Researcher: The target is a plasmid stabilization system protein from the unclassified Parcubacteria group, possibly a single domain of it: MAKWTIILSPLAIGHFNDLQPKQRQIIAHAIDRMHDNPFIGDVKALQGKEWKGRYRKRVGRFRIIFIPYQKILHIKISAIVMRSEQTYW

The starting antibody Fv, with heavy chain (HC) and light chain (LC) each numbered sequentially, is: VH: EVQLVESGGGLVQPGGSLRLSCATSGFEIGKYDISWVRQPPGKALEWLGFIKYKKKTATTEYSASVKGRFSISRDNSQSILYLQMNTLRAEDSATYYCARDYVIIFAMAYWGQGTSVTVSS VL: DIVMTQSPSSLAVSAGEKVTMSCKSSQSLLWSQYNDSNLAWYQQKPGQSPKLLIYWHSRRLSGVPDRFTGSGSGTDFTLTINGVQAEDLAVYYCKQDADPYTFGGGTKLELK

The two are predicted to dock like this:
Amino acid sequence: MAKWTIILSPLAIGHFNDLQPKQRQIIAHAIDRMHDNPFIGDVKALQGKEWKGRYRKRVGRFRIIFIPYQKILHIKISAIVMRSEQTYW
Amino acid sequence: EVQLVESGGGLVQPGGSLRLSCATSGFEIGKYDISWVRQPPGKALEWLGFIKYKKKTATTEYSASVKGRFSISRDNSQSILYLQMNTLRAEDSATYYCARDYVIIFAMAYWGQGTSVTVSS
Amino acid sequence: DIVMTQSPSSLAVSAGEKVTMSCKSSQSLLWSQYNDSNLAWYQQKPGQSPKLLIYWHSRRLSGVPDRFTGSGSGTDFTLTINGVQAEDLAVYYCKQDADPYTFGGGTKLELK
């Protein structure tokens, strides 16, 4: 019954607070589910040296960028950004 | 670590005014919704109002019980939240708390210790 | 103007017993998409500030013991303590966060 501790970076807090109300509820629900398991859903490791250890979770037209710390069961959410090439082009 | 510390409570006569302060640390005050909540001795918690996060300007909402008499403001550079209380009445006597929401759950997860206000002749 | 009604106003139990307390809202608190409700439970021990236990009616905050369970939906909510311990002596408040915030009147828990 392990639960992950979730911490949003100051940047991610800004991103979250700037979402429209409907999108904020969707993102909040997705982040809350990460307490139980951050790797469920559309999750992939980011590629490249500067991104090592980082993952993205797709939620609608957004990506949640996060860093899992498996040993202590912590997740740092570093950004919540729009999927610019996916949703509107 | 997130901290909130209220101050400025005391004894005041009916009809008077008082300004409470909520000193905050461990977070960027302008990025969060922060509420004032009161509790008269031996009675239930009562939410009074909050100041909501906005990019440019803050917005405030108040409970019907204090709307028009109380106002909430903040000083982001000093990390202080204020509650200005005007036209005080005996029923405003209470312990006053400031409380910060946890971002994604919209629930007050962090509370100060409270400051006592007594309105009497 | 959502009214929150808690019952009973107080109750006394022996350590180790199961306790339930009720919270009812005057309007539905249901989220349309996820069956979560905009309802939180707070614990306030004597002389202390309130402490958040449960959010979205059933989600325990990290660090809250498993004996605390939130349940219900829409307008009818229950907080259950399965195996009450001495440190659970407190007043318990429900709070709606749909428009904007309203606390219930509280349920005081005492040990016999």

Where does it sit?

Modeller: On a mostly helical surface. The HC faces hydrophobic target residues L8, I13, F16 and I31, along with polar N17, while the LC faces the target's Q25, A28, H29 and D32. All structures and binding effects here are computed; none are measured.

Researcher: Will the target be bound less tightly after HC Y53W with LC Q33I/Y34N?

Modeller: Yes, far less tightly, the predictions say. In the starting design, our first reference, HC Y53 rests against target N17, LC Y34 meets target H29, and LC Q33 grazes target Q25 and I26. The variant has no reliable placement. Losing the ring beside H29 could matter, but the three mutations can't be separated.

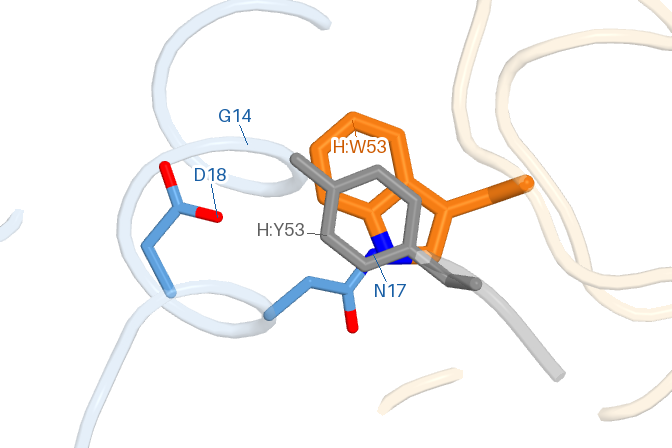
HC Y53W near target G14, N17 and D18, with the old side chain gray, the new one orange and target residues blue. Dashes in these pictures mark polar contacts in a single prediction; the text goes by what most predictions agree on, which may be fewer bonds.

Researcher: I only have budget for variants that improve binding. Does HC Y32I/Y53L with LC Y55S qualify?

Modeller: It doesn't; predicted binding drops steeply. Three tyrosines go: HC Y32 against target I13, HC Y53 against target N17, and LC Y55, a framework residue hydrogen-bonded to target D32. Serine probably can't reach that far, though without a dependable structure the cause stays open.

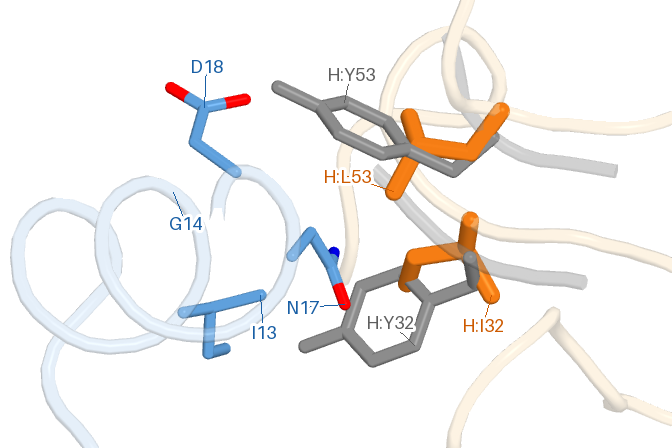
HC Y32I/Y53L overlaid on the earlier design's pose, near target I13, G14, N17 and D18.

Researcher: Tell me if HC Y102L/I104R with LC Q33I compromises binding.

Modeller: Yes, predicted binding is badly compromised, and no convincing complex forms. In CDR-H3, Y102 hydrogen-bonds to the backbone of target I6, and I104 nestles among target L8, F16 and I31. A charged arginine in that greasy patch is a plausible culprit, but Y102L and the change at LC Q33 may contribute.

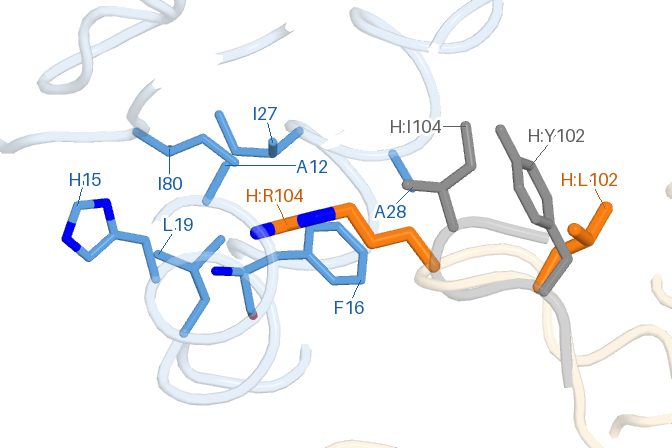
HC Y102L/I104R overlaid on the earlier design's pose, with target residues including F16, L19, I27 and A28.

Researcher: Is binding impaired by HC K31L?

Modeller: Not at all; it's predicted to be enhanced. The CDR-H1 lysine only brushes target I13 and N17, whereas leucine settles against target P10 and I13. Covering those nonpolar side chains likely explains the gain, which comes even though HC K55 stops leaning on target D18. This becomes the reference.

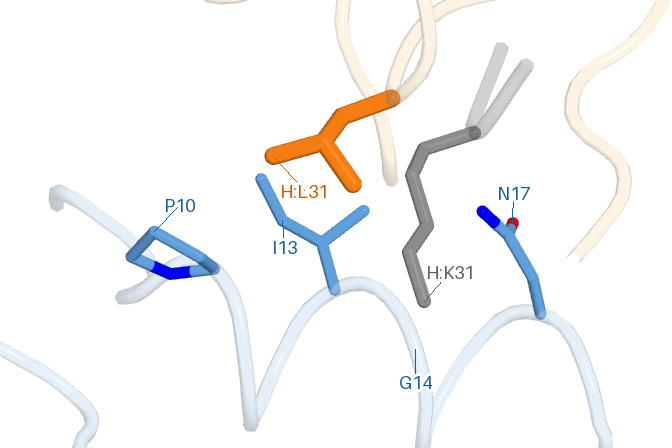
HC K31L beside target P10, I13, G14 and N17.

Researcher: Is HC Y53Q expected to be affinity-enhancing or affinity-reducing?

Modeller: Expected to be neither. Glutamine keeps this CDR-H2 position in contact with target N17 and adds a hydrogen bond to it. That bond may merely replace ones to water. The ring seems dispensable, but the reference keeps tyrosine.

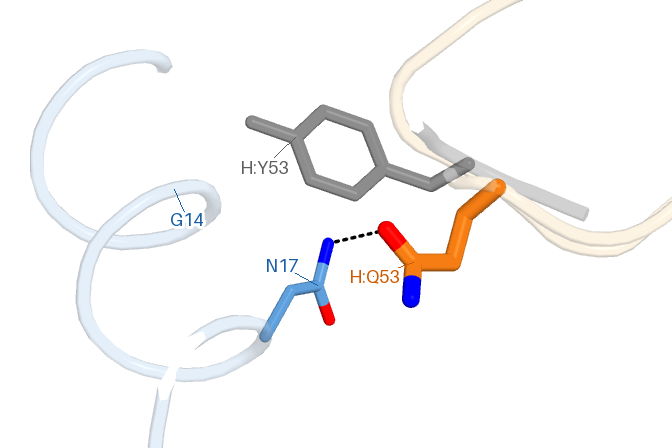
HC Y53Q beside target G14 and N17.

Researcher: Will the target be bound less tightly after HC Y32L/Y53D with LC R59L?

Modeller: Yes, the modelled binding is much weaker, with no trustworthy arrangement. Both HC tyrosines, at target I13 and N17, are replaced. So is LC R59 in CDR-L2, which forms salt bridges with target D32 and D36 while lying near the positive target K3 and R33. Leucine can't pair with aspartate, but the blame may be shared.

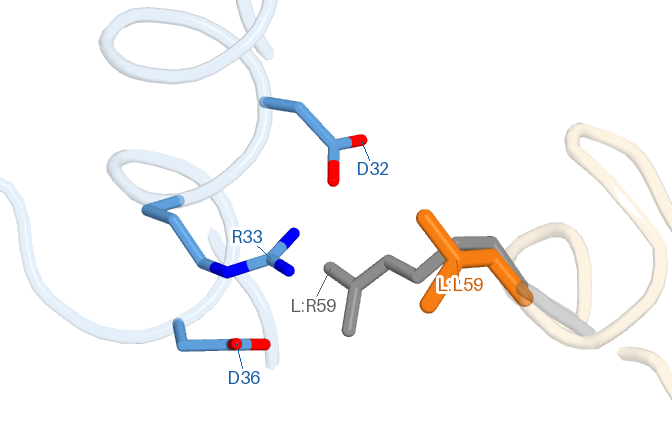
LC R59L overlaid on the earlier design's pose, near target D32, R33 and D36.

Researcher: On that same budget, does LC W56Q qualify?

Modeller: It doesn't; predicted binding falls sharply. This CDR-L2 tryptophan lies across target A28, H29 and D32, and the glutamine variant finds no settled position. Alanine's small side chain leaves room for a broad ring on the helix, and a narrow, polar glutamine presumably can't cover that surface.

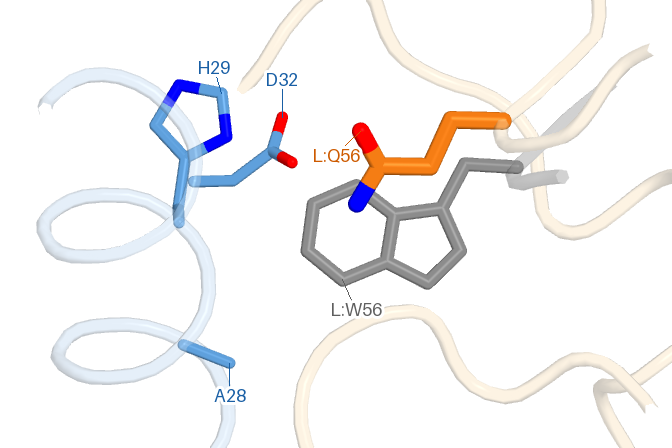
LC W56Q beside target A28, H29 and D32.

Researcher: Tell me if LC Y55N compromises binding.

Modeller: Yes, severely, in the prediction. Tyrosine both presses against target D32 and hydrogen-bonds to it, and with asparagine the complex can't be placed reliably. Asparagine can donate hydrogen bonds too, so the tyrosine's reach and ring probably matter. This single mutation also suggests that Y55S could have been enough to sink its round.

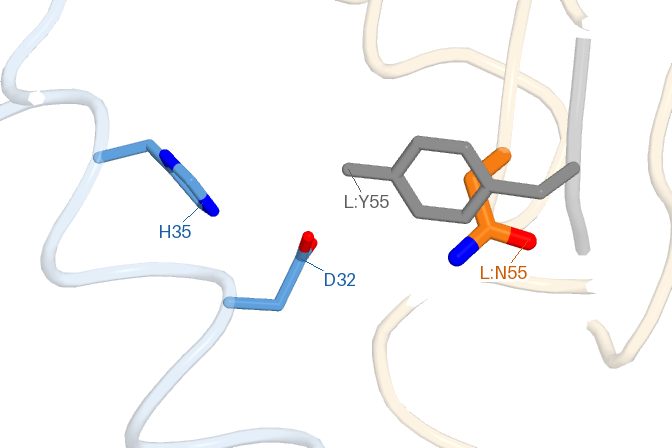
LC Y55N beside target D32 and H35.

Researcher: Is binding impaired by HC F106W?

Modeller: No, it's predicted to be preserved. By now this CDR-H3 phenylalanine only skims target R24, and tryptophan makes fuller contact with target F16 and R24. The contacts don't explain why that brings no gain. The reference stays.

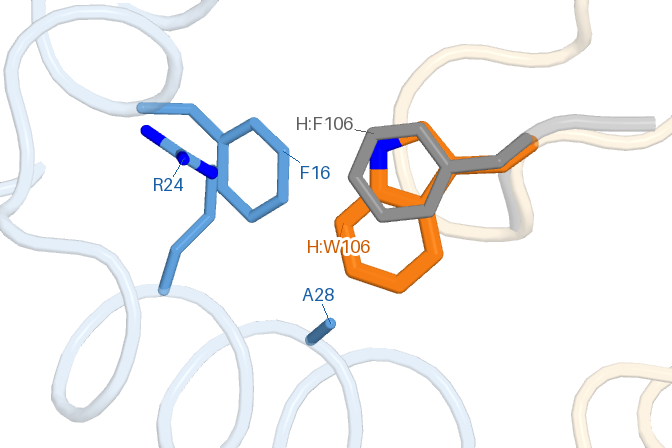
HC F106W beside target F16, R24 and A28.

Researcher: Is HC Y53H/Y102H/V103P expected to be affinity-enhancing or affinity-reducing?

Modeller: Expected to be enhancing, and all three enter the reference. HC H53 keeps the contact with target N17. HC Y102 no longer holds a stable contact here, and neither does histidine. HC P103 keeps valine's contact with target I13 but gives up F16, and HC I104 loses touch with target D32. The contacts don't account for the gain. Proline might stiffen CDR-H3 in a useful shape, but no mutation can be credited individually.

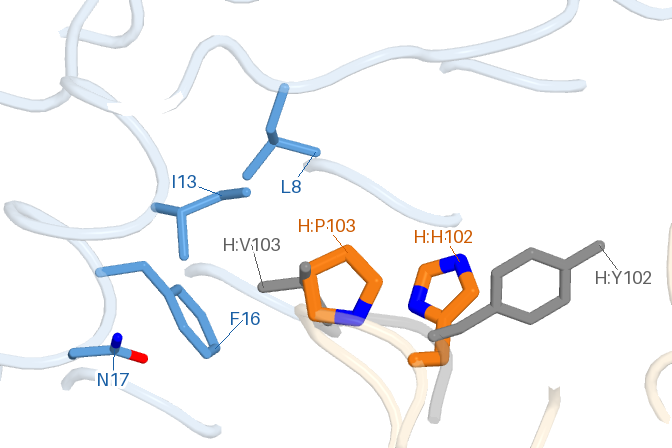
HC Y102H/V103P near target L8, I13, F16 and N17.

Researcher: Will the target be bound less tightly after HC I104V?

Modeller: No, about equally tightly, as modelled. Valine is a carbon shorter; it still meets target L8 and F16 but trades I31 for A28. The patch appears to accept either branched hydrophobic residue. The reference keeps isoleucine.

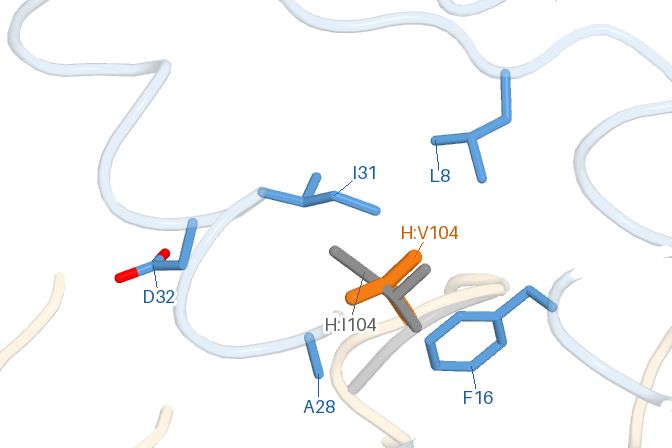
HC I104V among target L8, F16, A28, I31 and D32.

Researcher: Does HC Y32I/I104V with LC D36Y qualify for my budget?

Modeller: It doesn't; predicted binding goes down. HC I32 still touches target I13, and HC V104 makes the same trade as before. LC D36, in CDR-L1, has only glancing contact with target H29 and R33, while tyrosine rests against H29. LC R59 also moves away from the like charge of target R33. None of that looks harmful, so the contacts leave the loss unexplained. Since I104V is neutral alone, suspicion falls on the other two.

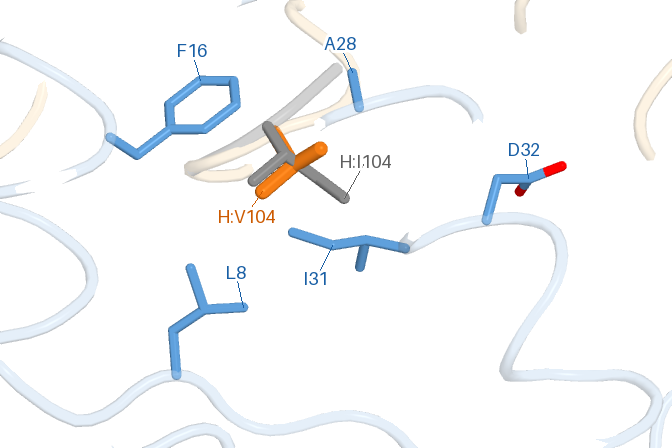
HC I104V with target L8, F16, A28, I31 and D32.

Researcher: Tell me if HC I104V/I105Y/F106Y compromises binding.

Modeller: It doesn't; it's predicted to strengthen it, and this becomes the reference. HC I105 has no lasting contact, but tyrosine there lies against target D32 and hydrogen-bonds to target H35. HC V104 again sits by target L8, F16 and A28. HC F106 is disengaged by this stage, and Y106 just grazes target F16 and R24. LC Q33 also gains a backbone hydrogen bond with target Q25. Y105 is the likeliest contributor, since its ring and hydroxyl suit that polar stretch of helix, but it isn't tested alone.

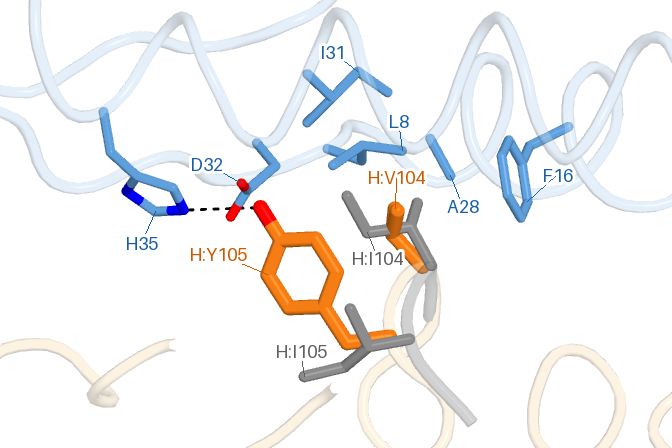
HC I104V/I105Y with target L8, F16, A28, I31, D32 and H35.

Researcher: Is binding impaired by HC Y32I with LC W56Y/R59H?

Modeller: Yes, predicted binding is heavily impaired, and no credible complex emerges. The mutations replace HC Y32 at target I13, shrink the LC ring covering target A28, H29 and D32, and swap LC R59, salt-bridged to D32, for a shorter, mostly neutral histidine. Any of these could be responsible, so this doesn't show whether tyrosine alone could stand in for W56.

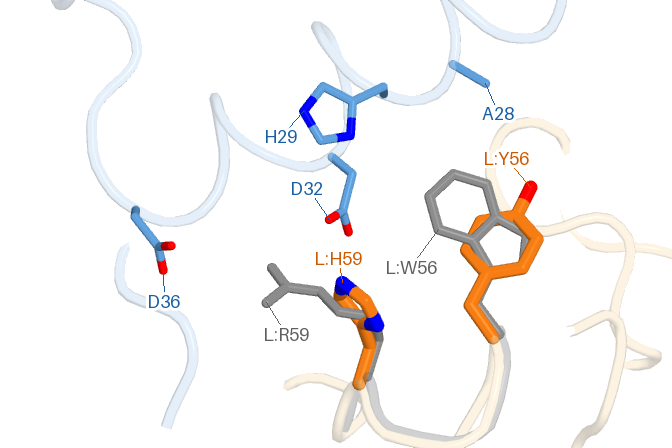
LC W56Y/R59H overlaid on the earlier design's pose, near target A28, H29, D32 and D36.

Researcher: Is LC D99N expected to be affinity-enhancing or affinity-reducing?

Modeller: Expected to be neither. Neither aspartate nor asparagine at this CDR-L3 position engages the target consistently, which probably explains why removing the charge matters so little. The reference stays.

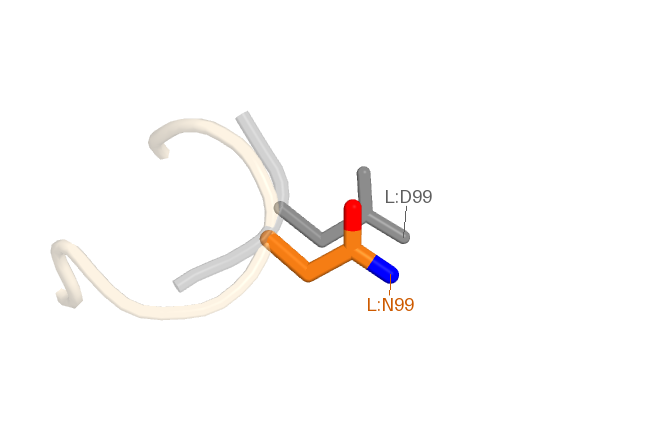
LC D99N, with no target residue close enough to be drawn.

Researcher: Which design comes out best overall?

Modeller: The one carrying HC K31L/Y53H/Y102H/V103P/I104V/I105Y/F106Y, with the LC unchanged. It is predicted to bind far better than the start, though confidence in its modelled interface is only moderate. Its sequence is: VH: EVQLVESGGGLVQPGGSLRLSCATSGFEIGLYDISWVRQPPGKALEWLGFIKHKKKTATTEYSASVKGRFSISRDNSQSILYLQMNTLRAEDSATYYCARDHPVYYAMAYWGQGTSVTVSS VL: DIVMTQSPSSLAVSAGEKVTMSCKSSQSLLWSQYNDSNLAWYQQKPGQSPKLLIYWHSRRLSGVPDRFTGSGSGTDFTLTINGVQAEDLAVYYCKQDADPYTFGGGTKLELK

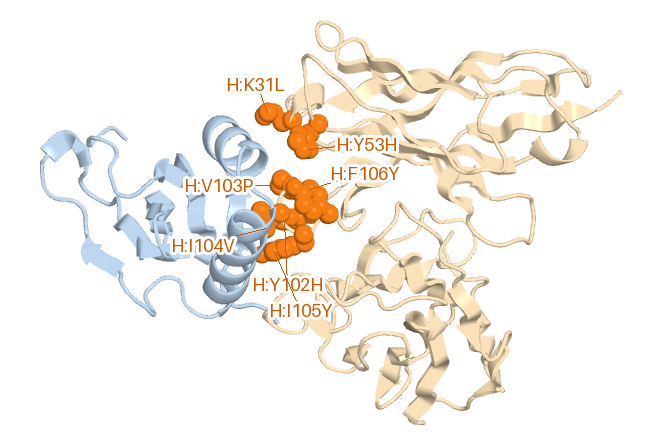
The whole final complex, with the target pale blue, the binder pale orange and side chains that differ from the start as orange spheres.

Researcher: So what does this target want from a binder?

Modeller: The predictions favor nonpolar cover for its hydrophobic side: leucine at HC 31 against target P10 and I13, and isoleucine or valine at HC 104 against target L8 and F16. HC P103 at target I13 and HC Y105 at target D32 and H35 belong to favored combinations. Around target D32, the predictions favor large rings and hydrogen-bond donors. LC Y55 and W56 have the clearest support, since replacing either with a smaller amide is very costly.

LC R59, LC Y34 and HC Y32 also look worth keeping, and charge at HC 104 worth avoiding, though that evidence comes only from combined mutations. HC 53, HC 106 and LC 99 tolerate some change, but at HC 53 and 106 an added contact alone brings no predicted gain.